Student: I have a nanobody designed against the large ribosomal subunit protein uL18 from Gammaproteobacteria.

Target: MKHSSARERKVKKVRHRIAELGSLRLTVFRTPRHIYAQLFTADGSKVLTSASSVEKDVRKEIAAETSSGKINIAQKVGALLADRAKTLGIDRVAFDRSGYKFHGRVKALAEAVRENGVQC

Starting design: DVQLVESGGGSVQAGGSLRLSCAASGRTFSIVAFAWFRQAPGKEREFVVAIERSDGDASYADSVKGRFTISVDNAKDTVYLQMNSLKPEDTAVYYCAALASLPGTRLYQLYWGLGTQVTVSS

The two are predicted to dock like this:
């Protein structure tokens, strides 16, 4: 493991803490065919991870199911987003409805994120 | 990156029509969908319409169905919003949004325009 000077380690730790104190934002975007979820830094300048129904593995799961509706798809995307967030060490995000009403696919996605261990 | 510039806003009387344009530039080949959102003074931003770039399939908010039509000119990388039978409730700043893939990743990024004002007087 590389050792930094004490000053360099302190500065890096402070910068890391400031970034962690900013609210990470979970946003959604719906198209007729798909739902997308993105996790951004607080200022919205950088996407940290995302999940969507366009992904090959998600499409394969949907194709294998007899009764995959849009709500079920949103749940899968939410669960996948939460798993990816946890892999990055993220367990809390601020949910941004992105101008949608909180029901239907948007609600399903948010609830699936919560059910899979990420506070929002 | 992607830049979005809206135009076509203005003032009209109730019952009138306007056509908004949103010109995309930059990495426009990465754009998979466009949308319009709007925000009235003192209110939260609300969804208006989204369109799949690949096949032109679109979905509309209930409040605008039958009155607004979205379309894409892929040759110009421009999305349009035809707004007919305008009501005072449609008064807002209208924002164009584009969802673009990030090449070599599974990530998508949402880009926003700066907005164009639409004012509908009674």
């Amino acid at each position: 493991m590389k050792h930094s000077s004490a000053r360099e380690r302190k500065v890096k730790k402070v910068r890391h803490r400031i970034a962690e104190l900013g609210s990470l934002r979970l946003t959604v975007f719906r198209t007729p065919r798909h739902i997308y979820a993105q996790l951004f830094t607080a200022d919205g300048s950088k996407v940290l991870t995302s999940a969507s129904s366009v992904e090959k593995d998600v499409r394969k799961e949907i194709a294998a199911e007899t009764s995959s509706g849009k709500i079920n798809i949103a749940q899968k995307v939410g669960a996948l987003l939460a798993d990816r967030a946890k892999t990055l060490g993220i367990d809390r995000v601020a949910f941004d409805r992105s101008g949608y009403k909180f029901h239907g696919r948007v609600k399903a996605l948010a609830e699936a994120v919560r059910e899979n261990g990420v506070q929002c | 990156d992607v830049q979005l510039v809206e135009s076509g806003g203005g003032s009209v009387q109730a019952g009138g029509s306007l056509r908004l344009s949103c010109a995309a530039s930059g990495r426009t080949f990465s754009i998979v969908a466009f949308a319009w959102f709007r925000q009235a003074p003192g209110k939260e931003r609300e969804f208006v319409v989204a369109i799949e770039r690949s096949d032109g399939d679109a979905s509309y908010a209930d409040s605008v169905k039958g009155r607004f039509t979205i379309s894409v000119d892929n040759a110009k990388d421009t999305v349009y919003l035809q707004m007919n039978s305008l009501k005072p409730e449609d008064t807002a700043v209208y924002y164009c949004a584009a969802l673009a893939s990030l090449p070599g990743t599974r990530l998508y990024q949402l880009y926003w325009g700066l907005g164009t004002q639409v004012t509908v007087s009674s």

How does it sit?

Tutor: The structures are computed, and every effect comes from comparing predicted interfaces, not from measurement. Numbering runs sequentially along each chain, without an antibody scheme.

The binder covers the target's strands and adjoining loops. In CDR3, L99 and L110 rest on target F29, while L107 and Y108 reach the region around target S50 and V54. In CDR2, E52 and D55 engage the target's T31 to R33 stretch. Framework residues F37 and F47 lie against target G99 and Y100, and binder E44 forms a salt bridge with target R97.

Student: Binder Q109, in CDR3, only grazes target F40. Is the Q109R candidate a weaker or stronger partner?

Tutor: Stronger, the prediction suggests. Arginine lies against target F40 and V47 and hydrogen-bonds to the backbone of target G44 and S45. Its length probably lets it cover the hydrophobic side chains while its tip reaches the loop's carbonyls. Q109R becomes the running best.

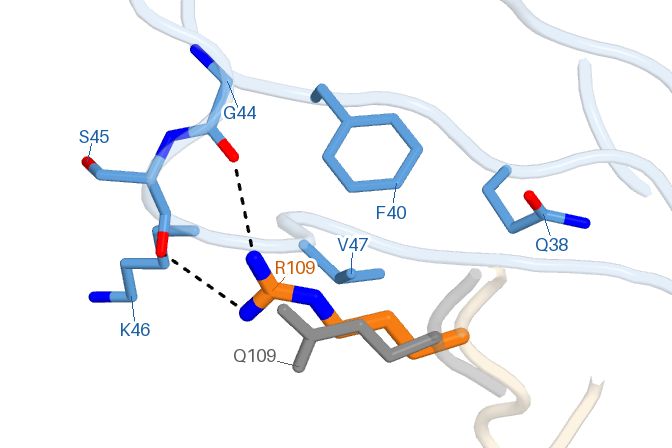
Q109R near target F40, G44, S45 and V47, with the old side chain gray, the new one orange and target residues blue. Throughout, dashed lines are the polar contacts of just the one model drawn; a bond that most other predictions lack is treated as absent in the text.

Student: Binder E52 hydrogen-bonds to target T31 and the R33 backbone, and touches P32 and R33. Which way does E52L move binding?

Tutor: Sharply downward, by prediction. The candidate has no reliable placement on the target. Leucine cannot hydrogen-bond through its side chain, so it probably removes an anchor.

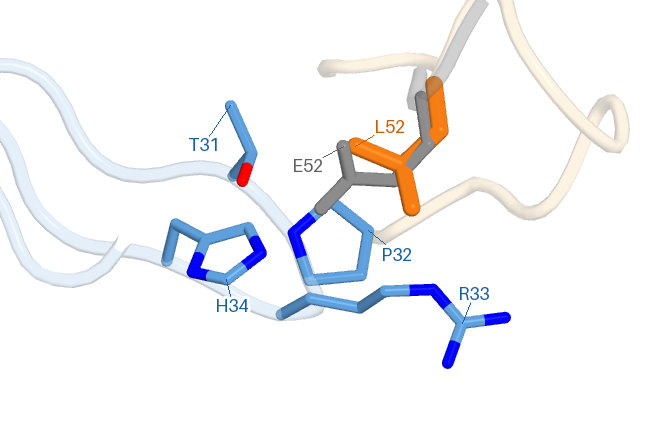
E52L laid onto the earlier pose, beside target T31, P32 and R33.

Student: Binder L107 rests on target T49 and S50. Before I order L107H, does it hurt binding?

Tutor: No, it is predicted to be essentially neutral. Histidine keeps those contacts, adds target V47 and hydrogen-bonds to S50. However, binder Y108 loses a backbone bond to that serine and R109 slips off V47, so gains and losses may cancel. We keep leucine.

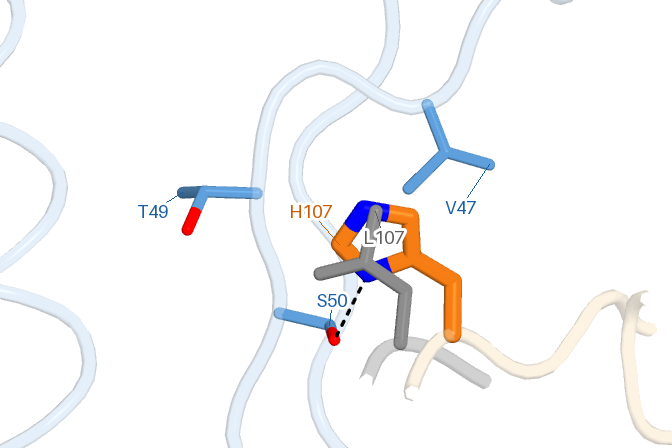
L107H with target V47, T49 and S50.

Student: Binder R109 touches target F40 and V47 and bonds to the G44 and S45 backbone. Is R109Y a weaker or stronger partner?

Tutor: Weaker, as modelled. Tyrosine preserves the packing and the G44 bond, but not the S45 bond. A lone hydroxyl probably serves this loop less well than arginine's broad, charged tip.

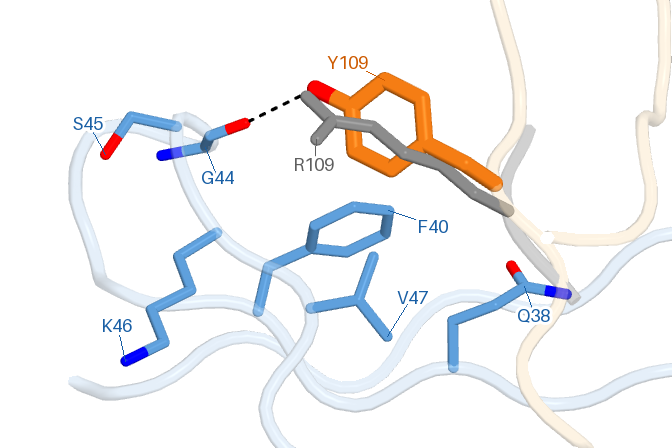
R109Y with target F40, G44, S45 and V47.

Student: Binder L110 sits on target F29. In which direction does L110Y take binding?

Tutor: Downward: predicted binding deteriorates. Tyrosine still touches F29, and it packs against target V28 and bonds to its backbone. Binder E52 loses its packing on target R33, so the larger ring may shift the fit, but the contacts offer no clear explanation.

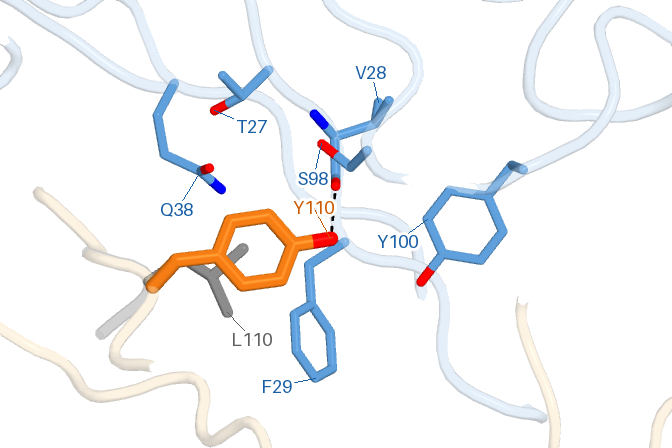
L110Y with target V28 and F29.

Student: Back to binder R109, with its F40 and V47 packing and its bonds to the target loop. Would R109E hurt?

Tutor: Yes, binding is expected to suffer. Glutamate retains the packing but loses the bonds to target G44 and S45. A carboxylate cannot donate to backbone carbonyls, so this and the tyrosine result suggest that packing alone falls short here.

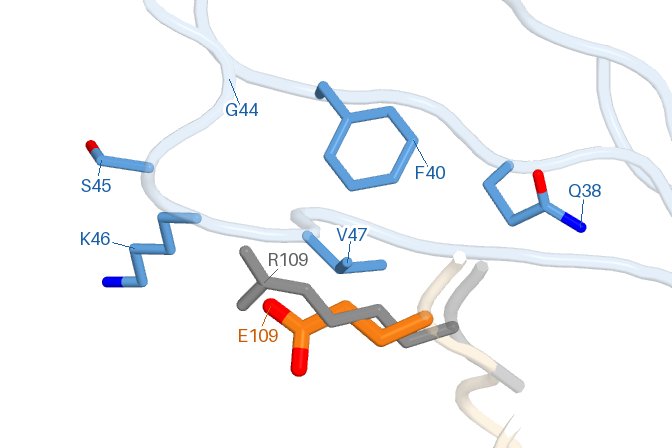
R109E with target F40, G44, S45 and V47.

Student: Binder A50, in CDR2, makes only glancing contact with target R30, T31 and P32. Is A50Y weaker or stronger?

Tutor: Much weaker, according to the prediction, and no dependable pose emerges. Light contact need not mean spare room: the ring probably collides with this stretch of the target.

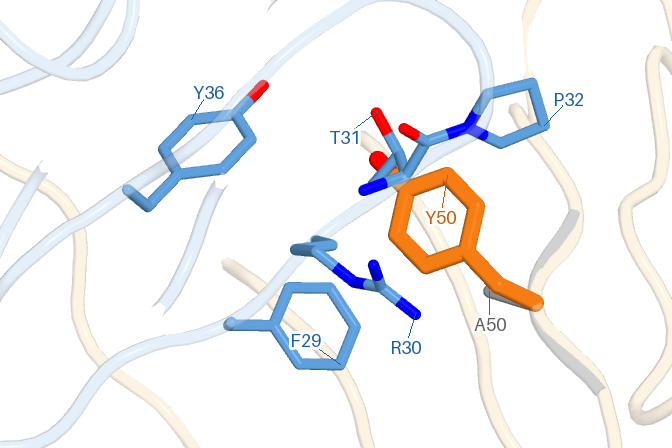
A50Y laid onto the earlier pose, beside target R30, T31 and P32.

Student: Binder A35, in CDR1, touches target F29. Which way does binding go with A35L?

Tutor: Down, in the model. Leucine gives up the F29 contact and only brushes target R30 and Y100, while binder R109 loses its hold on target F40 and G44. The added bulk may nudge the binder out of position.

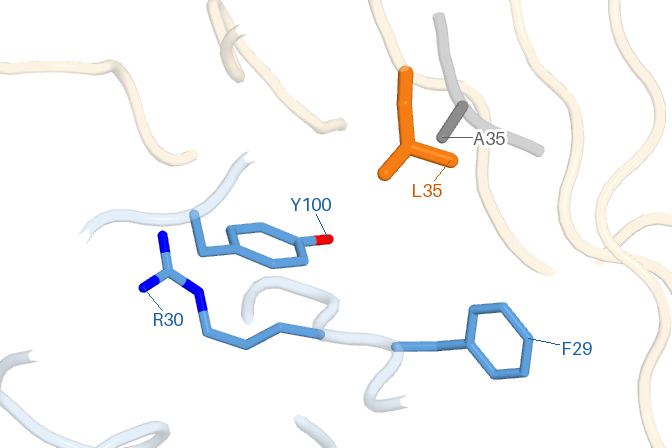
A35L with target F29, R30 and Y100.

Student: Binder L99 packs against target F29 and Y36. Before L99R goes on the order sheet, does it harm binding?

Tutor: Yes, predicted binding suffers badly, and the complex cannot be placed with confidence. Leucine suits those aromatic rings, whereas arginine probably buries a charge without a partner.

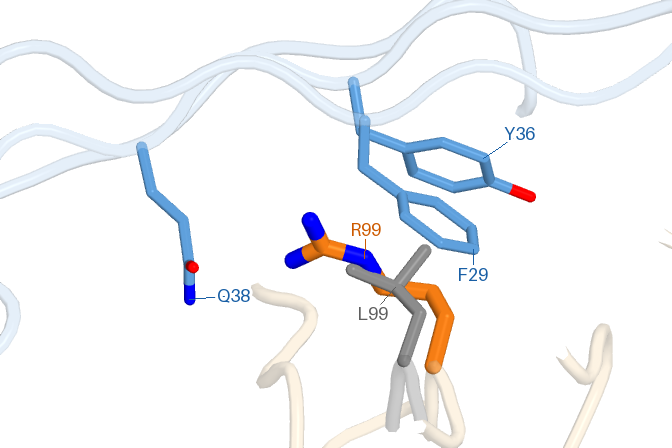
L99R with target F29, Y36 and Q38.

Student: Binder E52 bonds to target T31 and the R33 backbone. Does E52N make a weaker or stronger partner?

Tutor: Far weaker, the prediction indicates. Asparagine keeps the T31 bond but loses the R33 backbone bond and the packing on P32 and R33. Polarity alone seems insufficient; glutamate's reach, its charge or both probably matter.

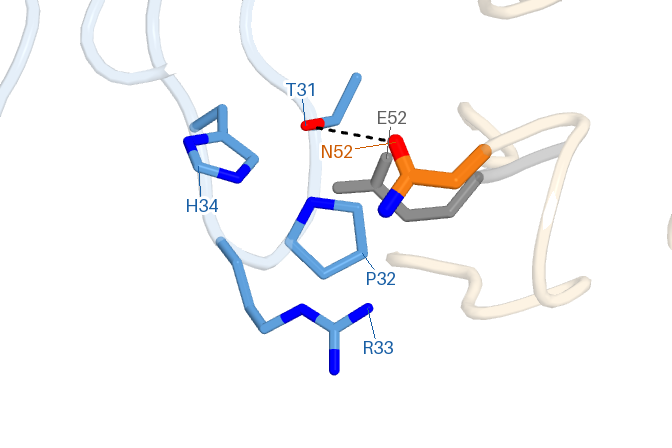
E52N with target T31, P32 and R33.

Student: And E52Y, replacing that same glutamate against target T31 to R33? What is the direction?

Tutor: Steeply downward in the prediction, with no trustworthy pose. Tyrosine is long and can hydrogen-bond, but it is bulky and uncharged. Like leucine and asparagine, it presumably cannot reproduce the carboxylate's fit against this loop.

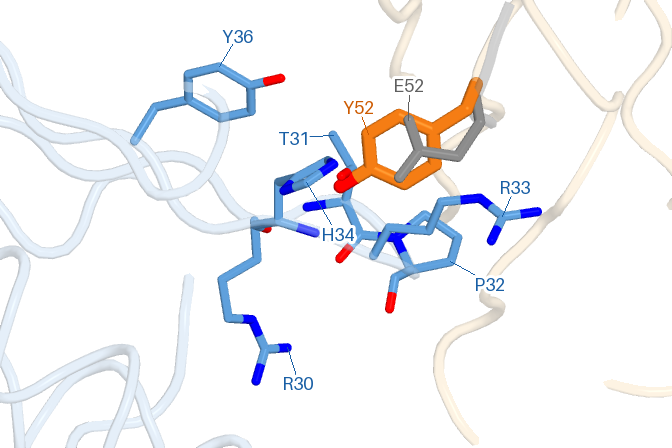
E52Y laid onto the earlier pose, beside target T31, P32 and R33.

Student: Binder A50 skims target R30 to P32. If I order A50L, does binding suffer?

Tutor: Yes, severely, as computed. Again the binder's placement is uncertain. Leucine is smaller than tyrosine and has no hydroxyl, which points to bulk as the shared problem.

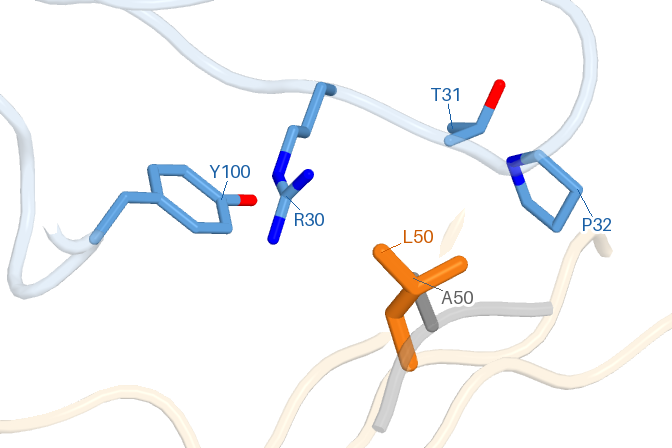
A50L laid onto the earlier pose, beside target R30, T31 and P32.

Student: Binder L110 still rests on target F29. Is L110P a weaker or stronger partner?

Tutor: Stronger, in the prediction. Proline keeps F29 and adds target Q38 and F40. Binder A97 also meets target F29, while A35 leaves it. The compact ring probably nestles against the strands better than leucine or tyrosine, and may steady CDR3. The running best is now Q109R/L110P.

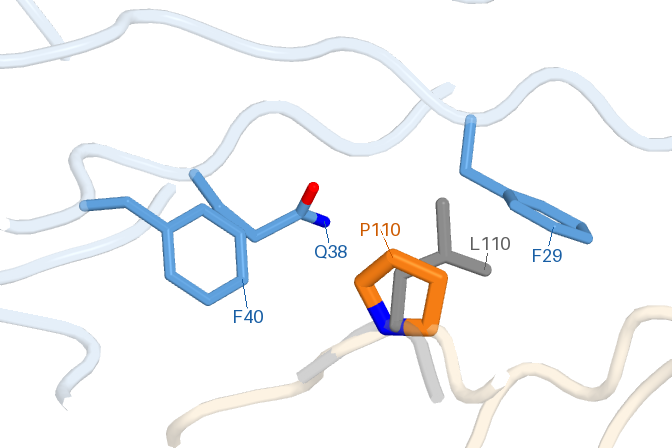
L110P with target F29, Q38 and F40.

Student: Binder Y108 lies against target Y36 and V54, and its backbone bonds to target Q38. Does Y108F move binding up or down?

Tutor: No directional change is predicted. Phenylalanine keeps the Y36 and V54 packing, though the Q38 bond disappears. The ring seems to matter more than the hydroxyl. Tyrosine stays.

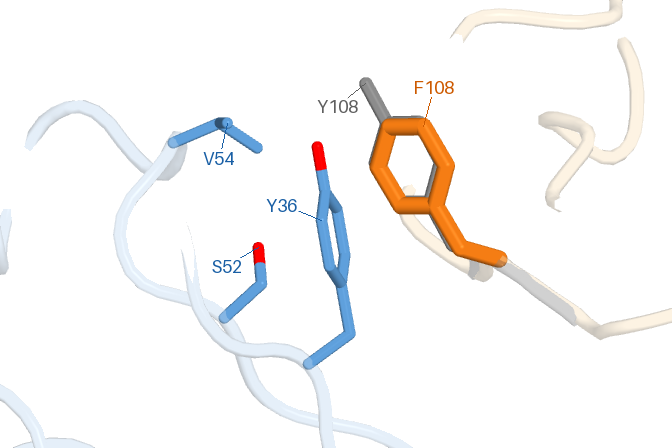
Y108F with target Y36, S52 and V54.

Student: In the running best, binder L107 touches target V47, T49 and S50. Before I order L107T, does it hurt?

Tutor: No, it is predicted to help. Threonine lets go of T49, keeps V47 and S50, and hydrogen-bonds to S50. Histidine also made that bond without an overall gain, so threonine's smaller size may matter too, although histidine was tried before L110P. The running best becomes L107T/Q109R/L110P.

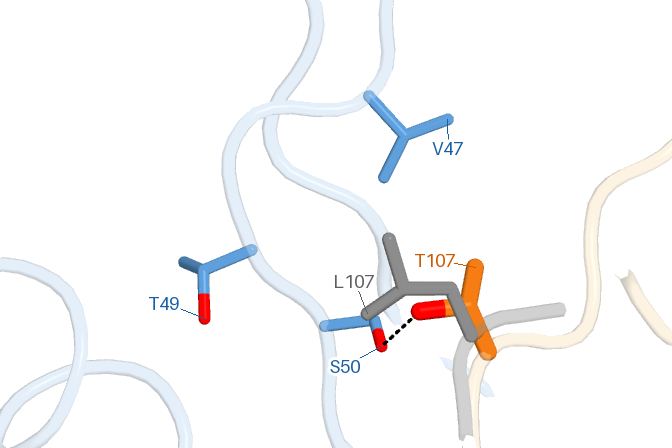
L107T with target V47, T49 and S50.

Student: Binder A50 still just brushes target R30, T31 and P32. On this background, is A50Y weaker or stronger?

Tutor: Much weaker, as modelled, and again without a credible pose. The CDR3 mutations apparently make no room for a large side chain here.

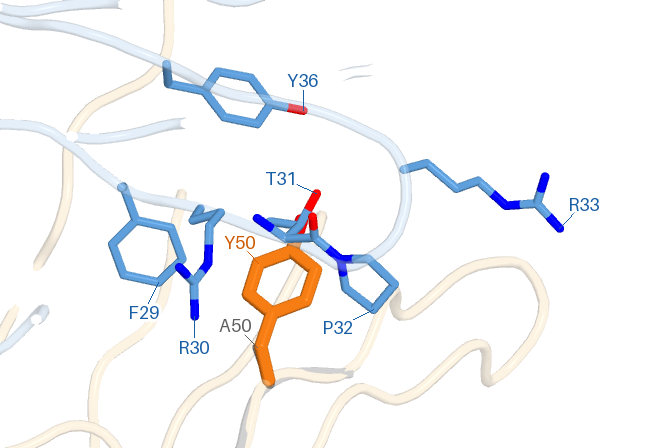
A50Y laid onto the running best's pose, beside target R30, T31 and P32.

Student: Binder D57, in CDR2, touches target P32. Which way does D57L shift binding?

Tutor: Neither way, by prediction. Leucine keeps P32 and adds target R33, and binder S59 regains a contact with P32. The extra packing may merely offset the loss of a negative charge near that arginine. Aspartate stays.

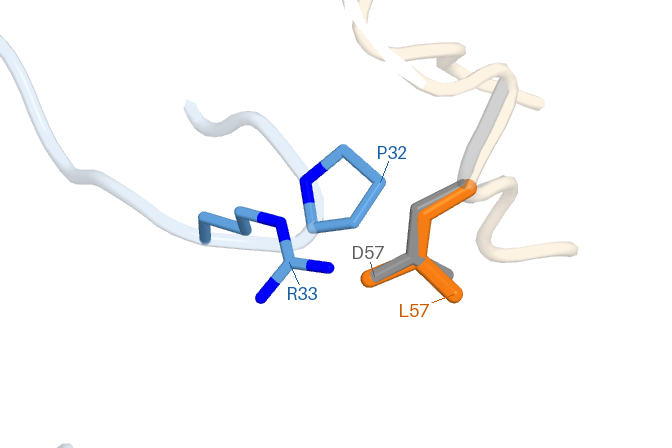
D57L with target P32 and R33.

Student: Which design comes out best overall?

Tutor: L107T/Q109R/L110P, which has a confidently modelled interface and is predicted to bind far better than the start.

Final design: DVQLVESGGGSVQAGGSLRLSCAASGRTFSIVAFAWFRQAPGKEREFVVAIERSDGDASYADSVKGRFTISVDNAKDTVYLQMNSLKPEDTAVYYCAALASLPGTRTYRPYWGLGTQVTVSS

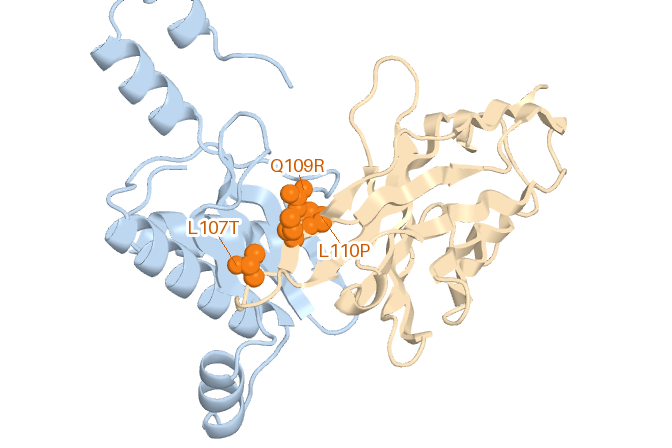
The whole final complex, with the target pale blue, the binder pale orange and side chains that differ from the start as orange spheres.

Student: What does this target want from a binder?

Tutor: The predictions favor close hydrophobic packing across its strands: binder L99 on target F29 and Y36, an aromatic ring at binder 108 on target Y36 and V54, and a compact proline at binder 110 against target F29, Q38 and F40.

Nearby, they favor threonine at binder 107, bonding to target S50, and arginine at binder 109, lying on target F40 and V47. That arginine's bonds to the target loop are absent from the final model, so their role is uncertain.

At the target's T31 to R33 stretch, they favor keeping binder E52, while position 57 accepts aspartate or leucine. Binder D55 pairs with target R33, and framework F37, E44 and F47 hold target R97, G99 and Y100, though none of these binder positions was varied.

The predictions argue against enlarging the binder's alanines at 35 and 50, replacing E52, and putting arginine at 99, tyrosine at 110, or glutamate or tyrosine at 109.